Side-chain changes in a minibinder against peptidyl-prolyl cis-trans isomerase C

The target was peptidyl-prolyl cis-trans isomerase C, an enzyme of the kind that speeds rotation about the peptide bond preceding proline. Its site combined exposed nonpolar side chains with a few polar and charged ones, spread over loops, strands and a short helical stretch.

Target sequence: MTSVNASHILVKTEKEALDILHQIVAKEITFEDAARKYSFCPSKRQGGSLGNFGKGMMVQEFEEACFSDKNKVGDVVGPIKTQFGFHLIKINSRN

Starting binder, a helical protein of 64 residues: SELAEEIEEEFDEVWEMARRQNRGNLMIIIMTLYNYFMEQVEAGDEEALERIRAILEALMEELQ

All structures and outcomes described here were computed, so they are predictions of binding with no measurement behind them. Each variant was built on the running best and compared with it.

In the starting model, the binder's first helix laid Trp15 against target Cys41, Pro42, Ser43 and Leu50. From its second helix, Met31 met target Cys41 and Phe84, while Tyr34 covered Phe40, Cys41 and Pro42. Mutations below always refer to the binder.

When Asp12 to Pro, Glu16 to Asp and Tyr34 to Thr were introduced together, the predicted verdict for binding was impairment. Asp12 had rested on target Arg45 and hydrogen-bonded to Gln46, Glu16 had grazed Gln46, and Tyr34 had covered the Phe40 to Pro42 stretch. The variant could not be placed reliably on the target. A proline within the first helix and the loss of a broad aromatic ring were both plausible causes.

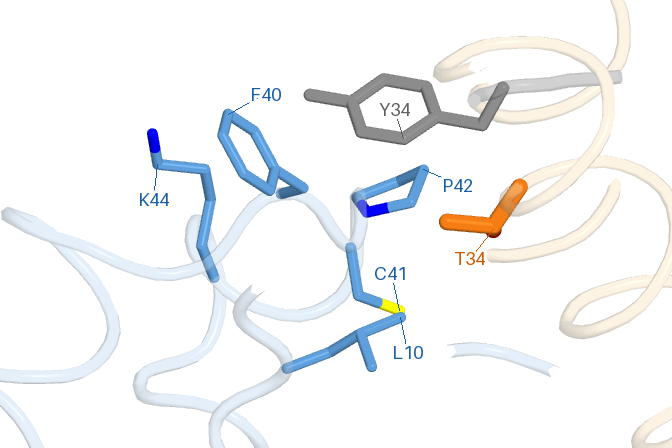
Tyr34 to Thr near target Phe40, Cys41 and Pro42, with the old side chain gray, the new one orange and target residues blue. Only one of the repeated predictions is pictured each time, with dashes for its possible hydrogen bonds; the text counts only contacts that most of the models share.

Edited by Ile28 to Val, the binder was predicted to hold the target less strongly. Ile28, in the second helix, had only brushed target Gln83 and Phe84, yet removing one methyl group left the binding arrangement uncertain. Such faint contacts did not explain the loss.

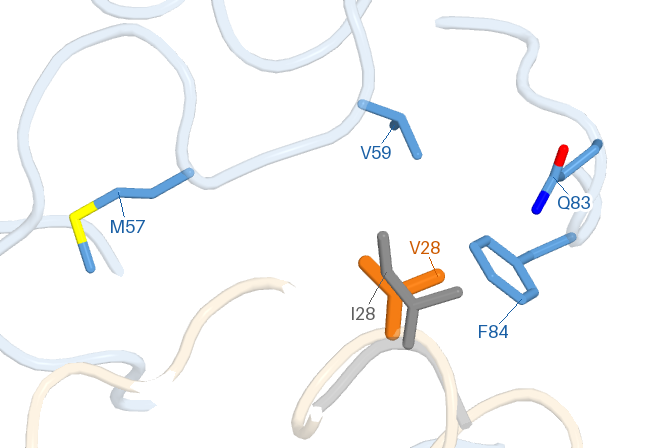
Ile28 to Val beside target Met57, Val59, Gln83 and Phe84.

Arg19 to Glu rendered the modelled binder less sticky toward the target. Arg19 had reached from the first helix to lie against target Leu50, and no dependable complex emerged with glutamate. Arginine's long chain can cover a nonpolar surface while keeping its charge in water, which a shorter, acidic side chain probably did less well.

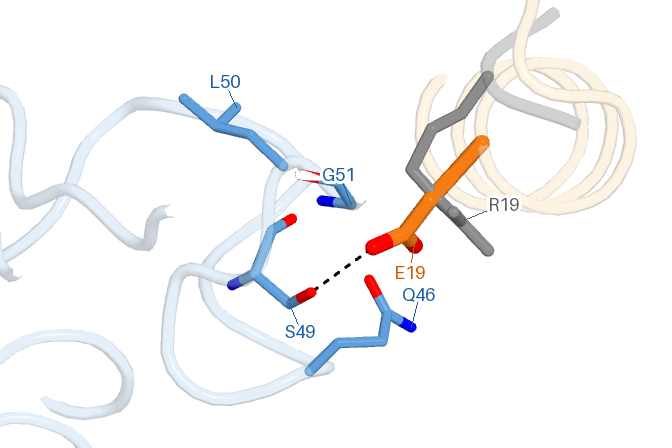
Arg19 to Glu near target Gln46, Ser49 and Leu50.

Asn35 to Gln was examined next, and predicted binding was enhanced by it. From the second helix, asparagine had only skimmed target Leu10, Phe40 and Phe84, whereas glutamine formed a hydrogen bond to the backbone of Phe84. The extra methylene apparently brought the same amide group within reach of a partner. This variant became the running best.

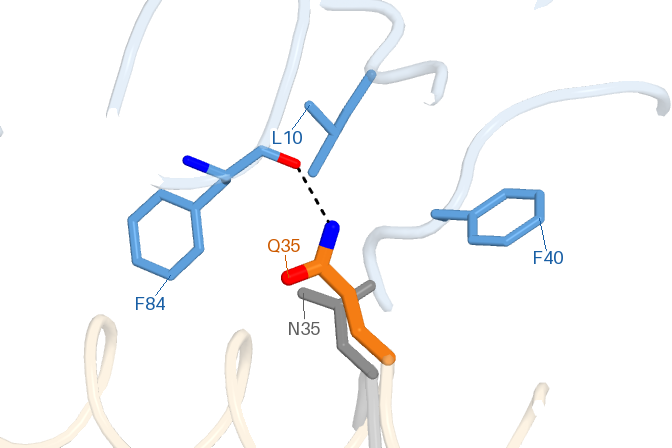
Asn35 to Gln among target Leu10, Phe40 and Phe84.

Introduced into this binder, Gln35 to Ile was a setback for computed binding. Isoleucine settled against target Phe40 and Phe84, but its side chain could not make the hydrogen bond to the Phe84 backbone. Even between aromatic neighbours, added nonpolar contact seemed to be worth less than a well-placed amide.

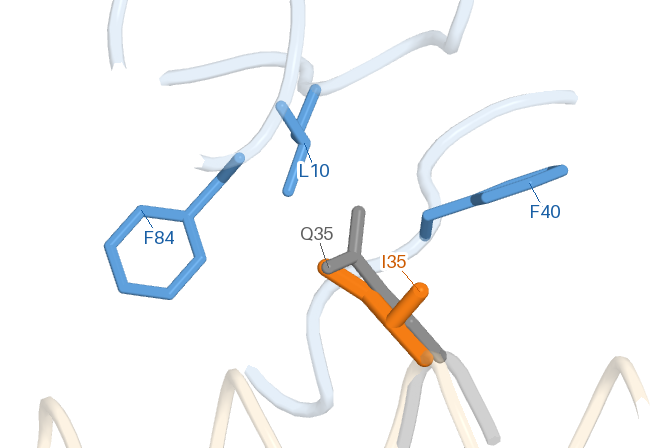
Gln35 to Ile among target Leu10, Phe40 and Phe84.

The variant combining Glu16 to Asp with Gln35 to Ser was expected to bind more weakly than the running best. Its position on the target was unresolved. Serine was probably too short to reach the target's Phe84 backbone as glutamine had, although shortening Glu16, which had lightly touched Gln46, may also have contributed.

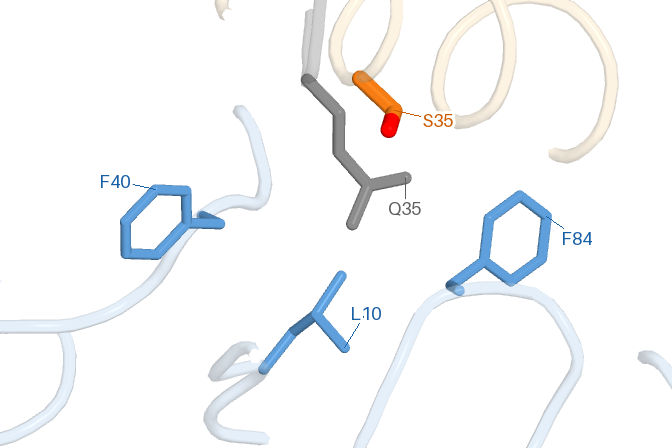
Gln35 to Ser near target Leu10, Phe40 and Phe84.

With Ile30 to Val and Glu39 to Met, the computed verdict was severe impairment. Both positions lay in the second helix, Ile30 just reaching target Pro42 and Glu39 just reaching Lys12, and no trustworthy complex was obtained afterwards. Valine suits helices rather poorly, and methionine removed a negative charge near a lysine, but these marginal contacts did not account for so large a fall.

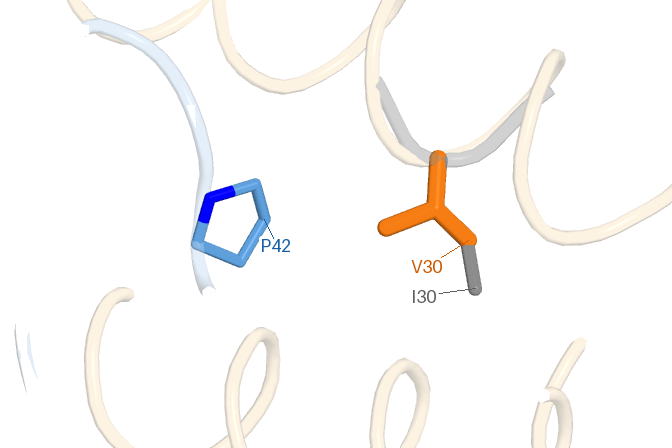
Ile30 to Val beside target Pro42.

Carrying Glu8 to Asp and Gly24 to Pro, the binder was predicted to bind far less strongly. Glu8, in the first helix, had formed a salt bridge with target Arg45, and Gly24 had sat at the start of the second helix, grazing Met57. The variant found no settled placement. Aspartate may have kept the charge without the necessary reach, or proline may have constrained the backbone unfavorably.

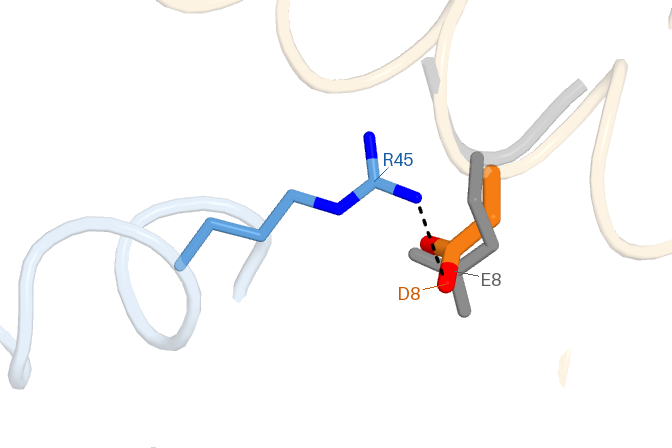
Glu8 to Asp beside target Arg45.

Arg23 to Tyr together with Tyr34 to Pro made the binder much less sticky in the prediction. Arg23, in the loop between the helices, had made only glancing contact with target Met57, while Tyr34 had lain across Phe40, Cys41, Pro42 and Lys44. The complex could no longer be modelled with confidence. Proline was the likelier cause, since it both removed the ring and interrupted the helix's hydrogen bonding, but it was not tested alone.

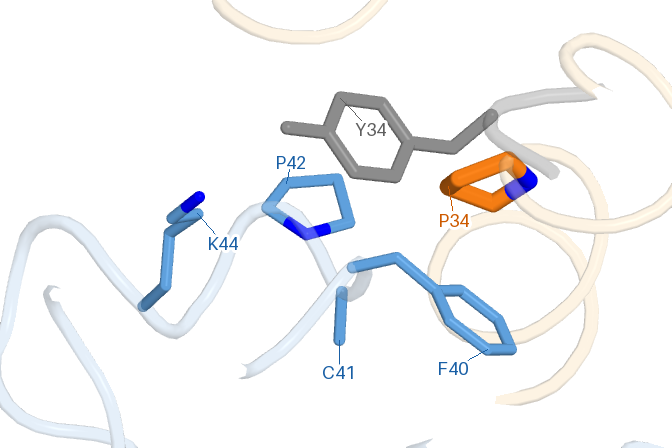
Tyr34 to Pro near target Phe40, Cys41, Pro42 and Lys44.

Asp12 to Ile and Ile30 to Leu were examined as a pair, and modelled binding was enhanced. Ile12 still lay against target Arg45 but gave up the hydrogen bond to Gln46, and binder Glu9 gained a salt bridge with Arg45. Leu30 lost its predecessor's faint touch on target Pro42. Isoleucine may have suited the arginine's hydrocarbon stem, and leucine may have steadied the helix, though their effects could not be separated. Both were carried forward.

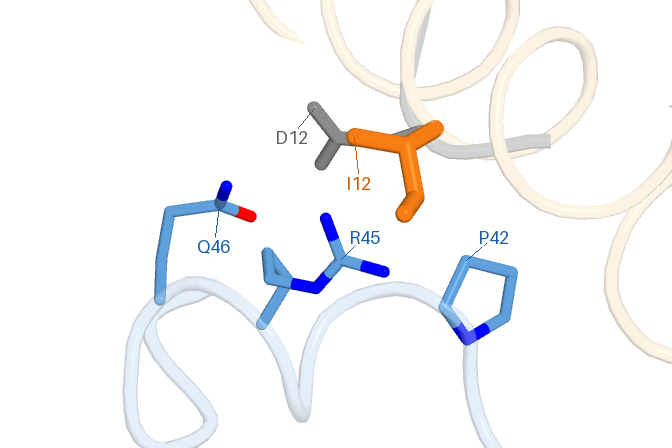
Asp12 to Ile near target Pro42, Arg45 and Gln46.

Thr32 to Glu was an essentially neutral change for predicted binding. Threonine, in the second helix, had scarcely reached target Phe84. Glutamate lay against that ring and hydrogen-bonded to Gln83, and binder Gln35 also came to rest on Phe84. The cost of partly shielding a charge from water may have offset these additions. The running best kept threonine.

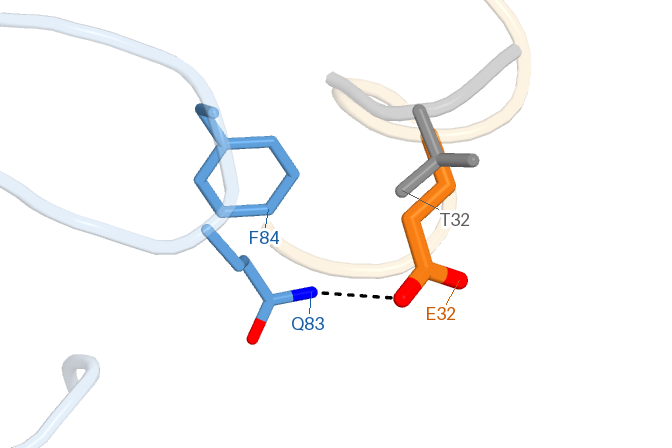
Thr32 to Glu beside target Gln83 and Phe84.

The variant with Glu8 to Ile, Phe11 to Ile and Gln35 to Glu was expected to bind far more weakly than the running best. It had no well-defined position on the target. In the running best, Glu8 and Phe11 had only skirted target Arg45 and Pro42 respectively, whereas Gln35 had bonded to the Phe84 backbone. Glutamate matches glutamine in length but normally cannot donate a hydrogen bond, which offered one possible explanation among the three mutations.

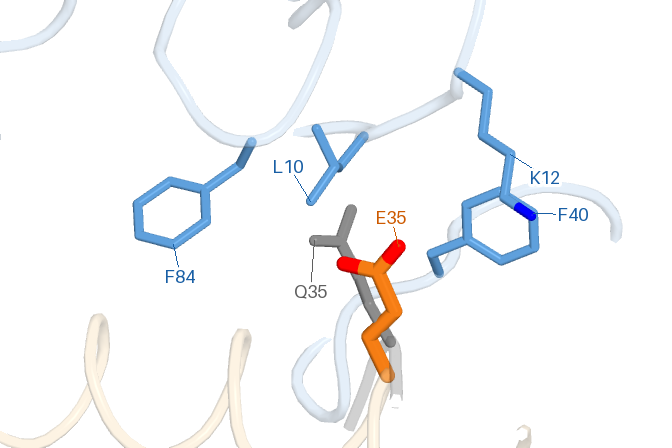
Gln35 to Glu among target Leu10, Lys12, Phe40 and Phe84.

When Gly24 to Ala, Asn25 to Arg and Ile28 to Val were introduced, the predicted verdict was improvement. Ala24 rested on target Met57 and Met58, where glycine had only grazed Met57, and Arg25 reached Met57, where asparagine had had no lasting partner. Ile28 had by then been lying against target Val59 and Phe84; valine met Met58 and Phe84 instead. Elsewhere, binder Arg19 gained contact with target Ser49, Met27 with Leu50, and Met31 with His8.

The start of the second helix seemed to have settled more closely on the target's methionine loop. Since Ile28 to Val alone had lowered predicted binding in the starting design, its effect probably depended on its neighbours, or was outweighed by theirs. All three mutations entered the running best.

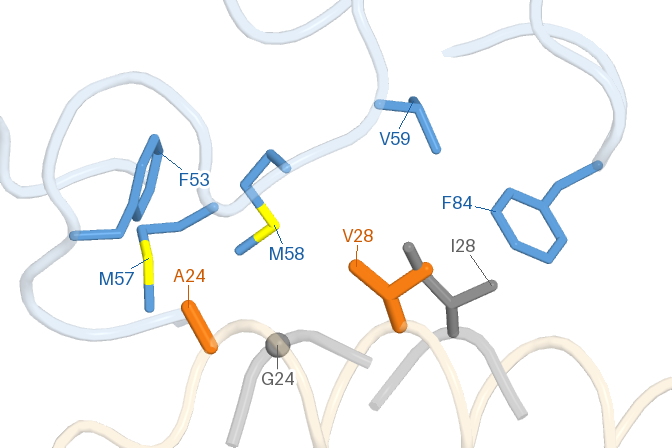
Ile28 to Val and Gly24 to Ala near target Met57, Met58, Val59 and Phe84.

Edited by Ile12 to Tyr and Val28 to Ser, the binder was computed to bind far less strongly. Tyr12 kept the contact with target Arg45 and both touched and hydrogen-bonded to Gln46. Ser28 retained Phe84 but lost Met58. Binder Ala24 also parted from Met58, Glu16 no longer lay against Gln46, and Arg19 left Ser49. A small polar residue may have been unsuited to the nonpolar patch, or the bulky tyrosine may have displaced the first helix.

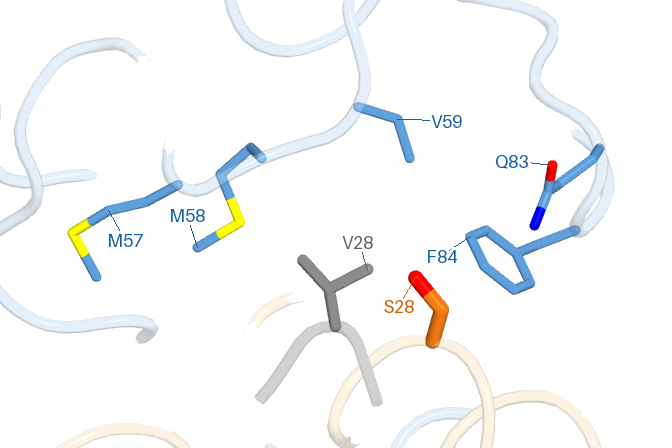
Val28 to Ser near target Met57, Met58, Val59 and Phe84.

Glu16 to Arg with Met31 to Trp left the modelled binder far less sticky. Glu16 had been resting on and hydrogen-bonding to target Gln46, while Met31 had fitted among His8, Cys41 and Phe84. No credible arrangement remained. A rigid indole may have been too large for a space that flexible methionine had filled, although the charge reversal at position 16 could also have mattered.

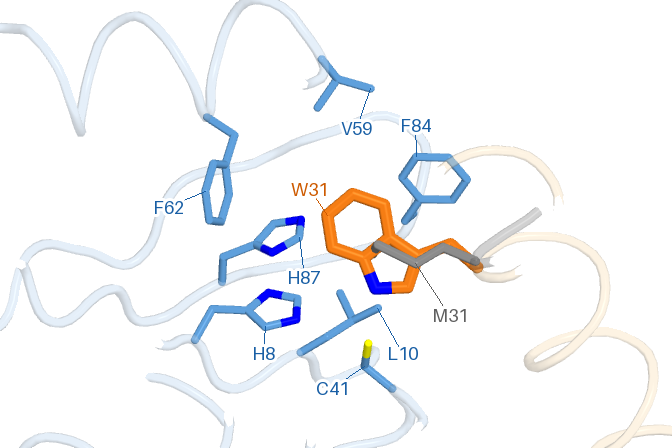
Met31 to Trp among target His8, Leu10, Cys41, Phe84 and His87.

Trp15 to Ser and Met31 to Pro were examined together, and predicted binding was sharply diminished. Trp15 had spanned target Cys41, Pro42, Ser43 and Leu50, and Met31 had lain against His8, Cys41 and Phe84. The variant could not be positioned with any certainty. It lost a central nonpolar side chain from each contacting helix and gained a proline in the second, any of which might have been enough.

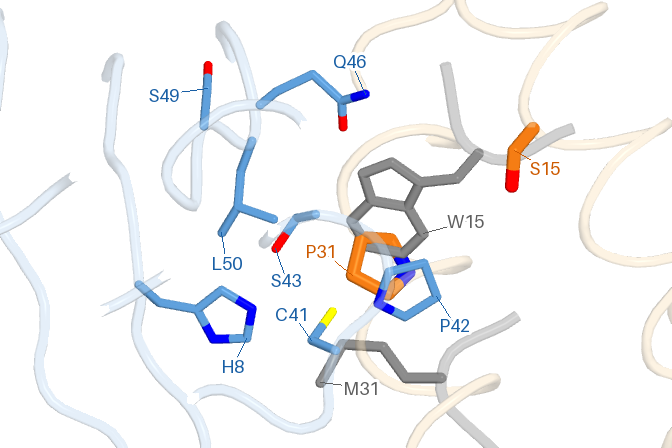
Met31 to Pro and Trp15 to Ser near target His8, Cys41, Pro42, Ser43 and Leu50.

Introduced together, Met17 to Arg, Met38 to Leu and Glu57 to Arg were roughly neutral for computed binding. Binder positions 17 and 57, in the first and third helices, had no persistent contact with the target before or after. Leu38 lay against target Phe40 as methionine had, suggesting that either nonpolar side chain could serve there. None of the mutations was retained.

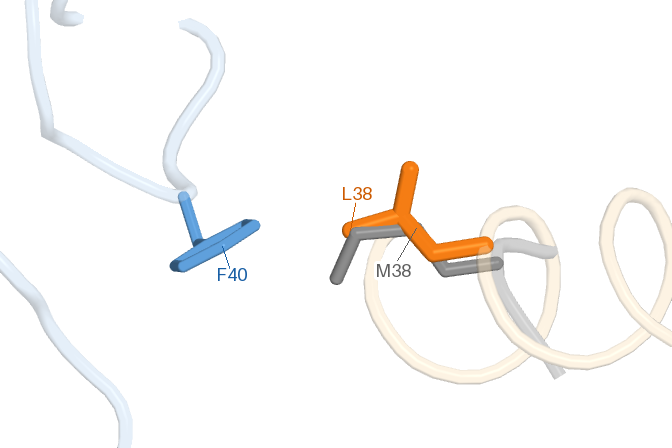
Met38 to Leu beside target Phe40.

The Tyr34 to Met variant was expected to show weaker binding than the running best. Methionine met the same target residues, Phe40, Cys41 and Pro42, and binder Gln35 gained a hydrogen bond to the Gln83 backbone. However, the salt bridge from binder Glu9 to target Arg45 disappeared, as did the contacts of Met27 with Leu50 and Val28 with Phe84. The flat, rigid ring probably held the binder in register in a way that a flexible chain did not.

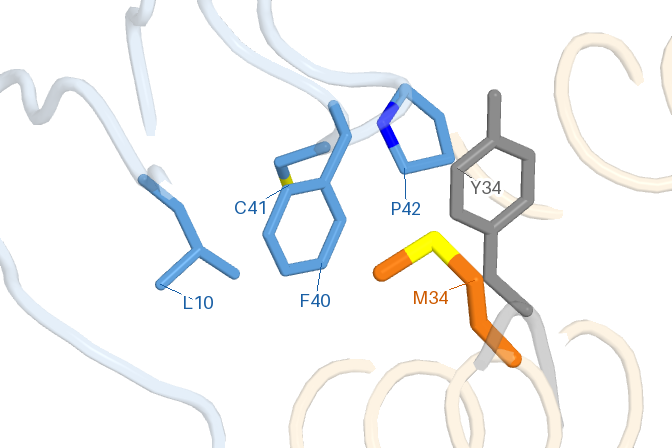
Tyr34 to Met near target Phe40, Cys41 and Pro42.

When Met27 to Leu was introduced, the predicted verdict was improvement. Both side chains reached from the second helix to target Leu50, so the contacts alone did not explain the gain. Leucine is branched and has fewer rotatable bonds, and it may have fitted that surface with less loss of freedom. The mutation was kept.

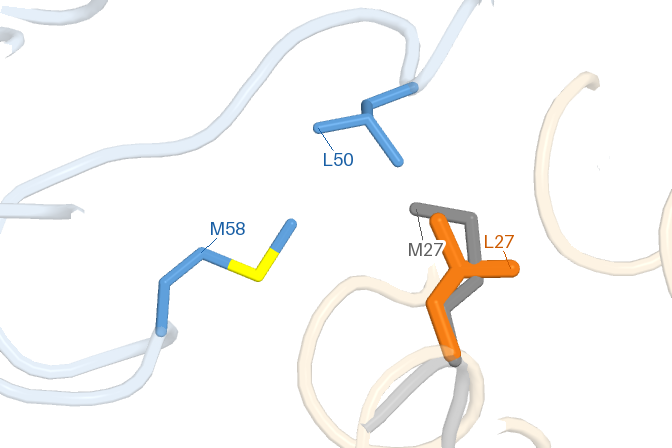
Met27 to Leu near target Leu50 and Met58.

This last variant was the best overall, with a confidently modelled interface and predicted binding far better than that of the start. It carried Asp12 to Ile, Gly24 to Ala, Asn25 to Arg, Met27 to Leu, Ile28 to Val, Ile30 to Leu and Asn35 to Gln.

Final binder sequence: SELAEEIEEEFIEVWEMARRQNRARLLVILMTLYQYFMEQVEAGDEEALERIRAILEALMEELQ

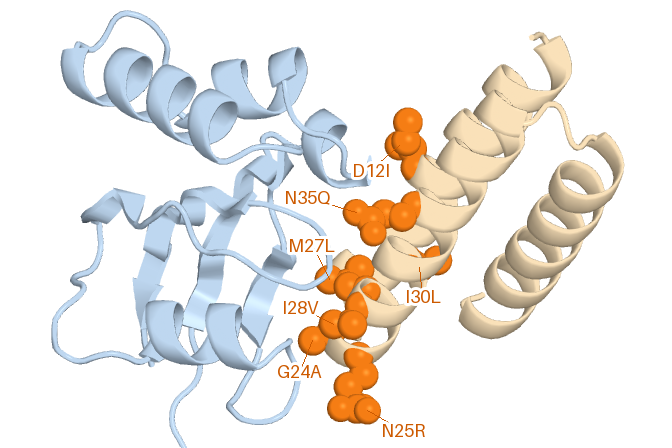
The whole final complex, with the target pale blue, the binder pale orange and side chains that differ from the start as orange spheres.

Taken together, the predictions favored a nonpolar core presented by two intact helices. Binder Trp15 and Tyr34 supplied broad rings around target Cys41 and Pro42, with Phe11 also meeting Pro42. Flexible Met31 fitted against target His8 and Phe84, Leu27 and the long chain of Arg19 covered Leu50, and methionine or leucine at position 38 served for Phe40. The target's methionine loop was best matched by the combination of small, nonpolar Ala24 and Val28 on Met58 with Arg25, which lay along Met57 and bonded to the Gly56 backbone.

Among polar contacts, the predictions most clearly favored glutamine at binder position 35, an amide long enough to reach the target's Phe84 backbone. Target Arg45 was accommodated by acidic Glu9 alongside nonpolar Ile12. Single mutations argued against an acid at position 19, isoleucine at 35 and methionine in place of the ring at 34. Combined mutations argued, less directly, against helical prolines, tryptophan at 31 and serine at 15 or 28. Additional hydrogen bonds did not by themselves raise predicted binding, and the favored designs were those that preserved the nonpolar fit across both helices.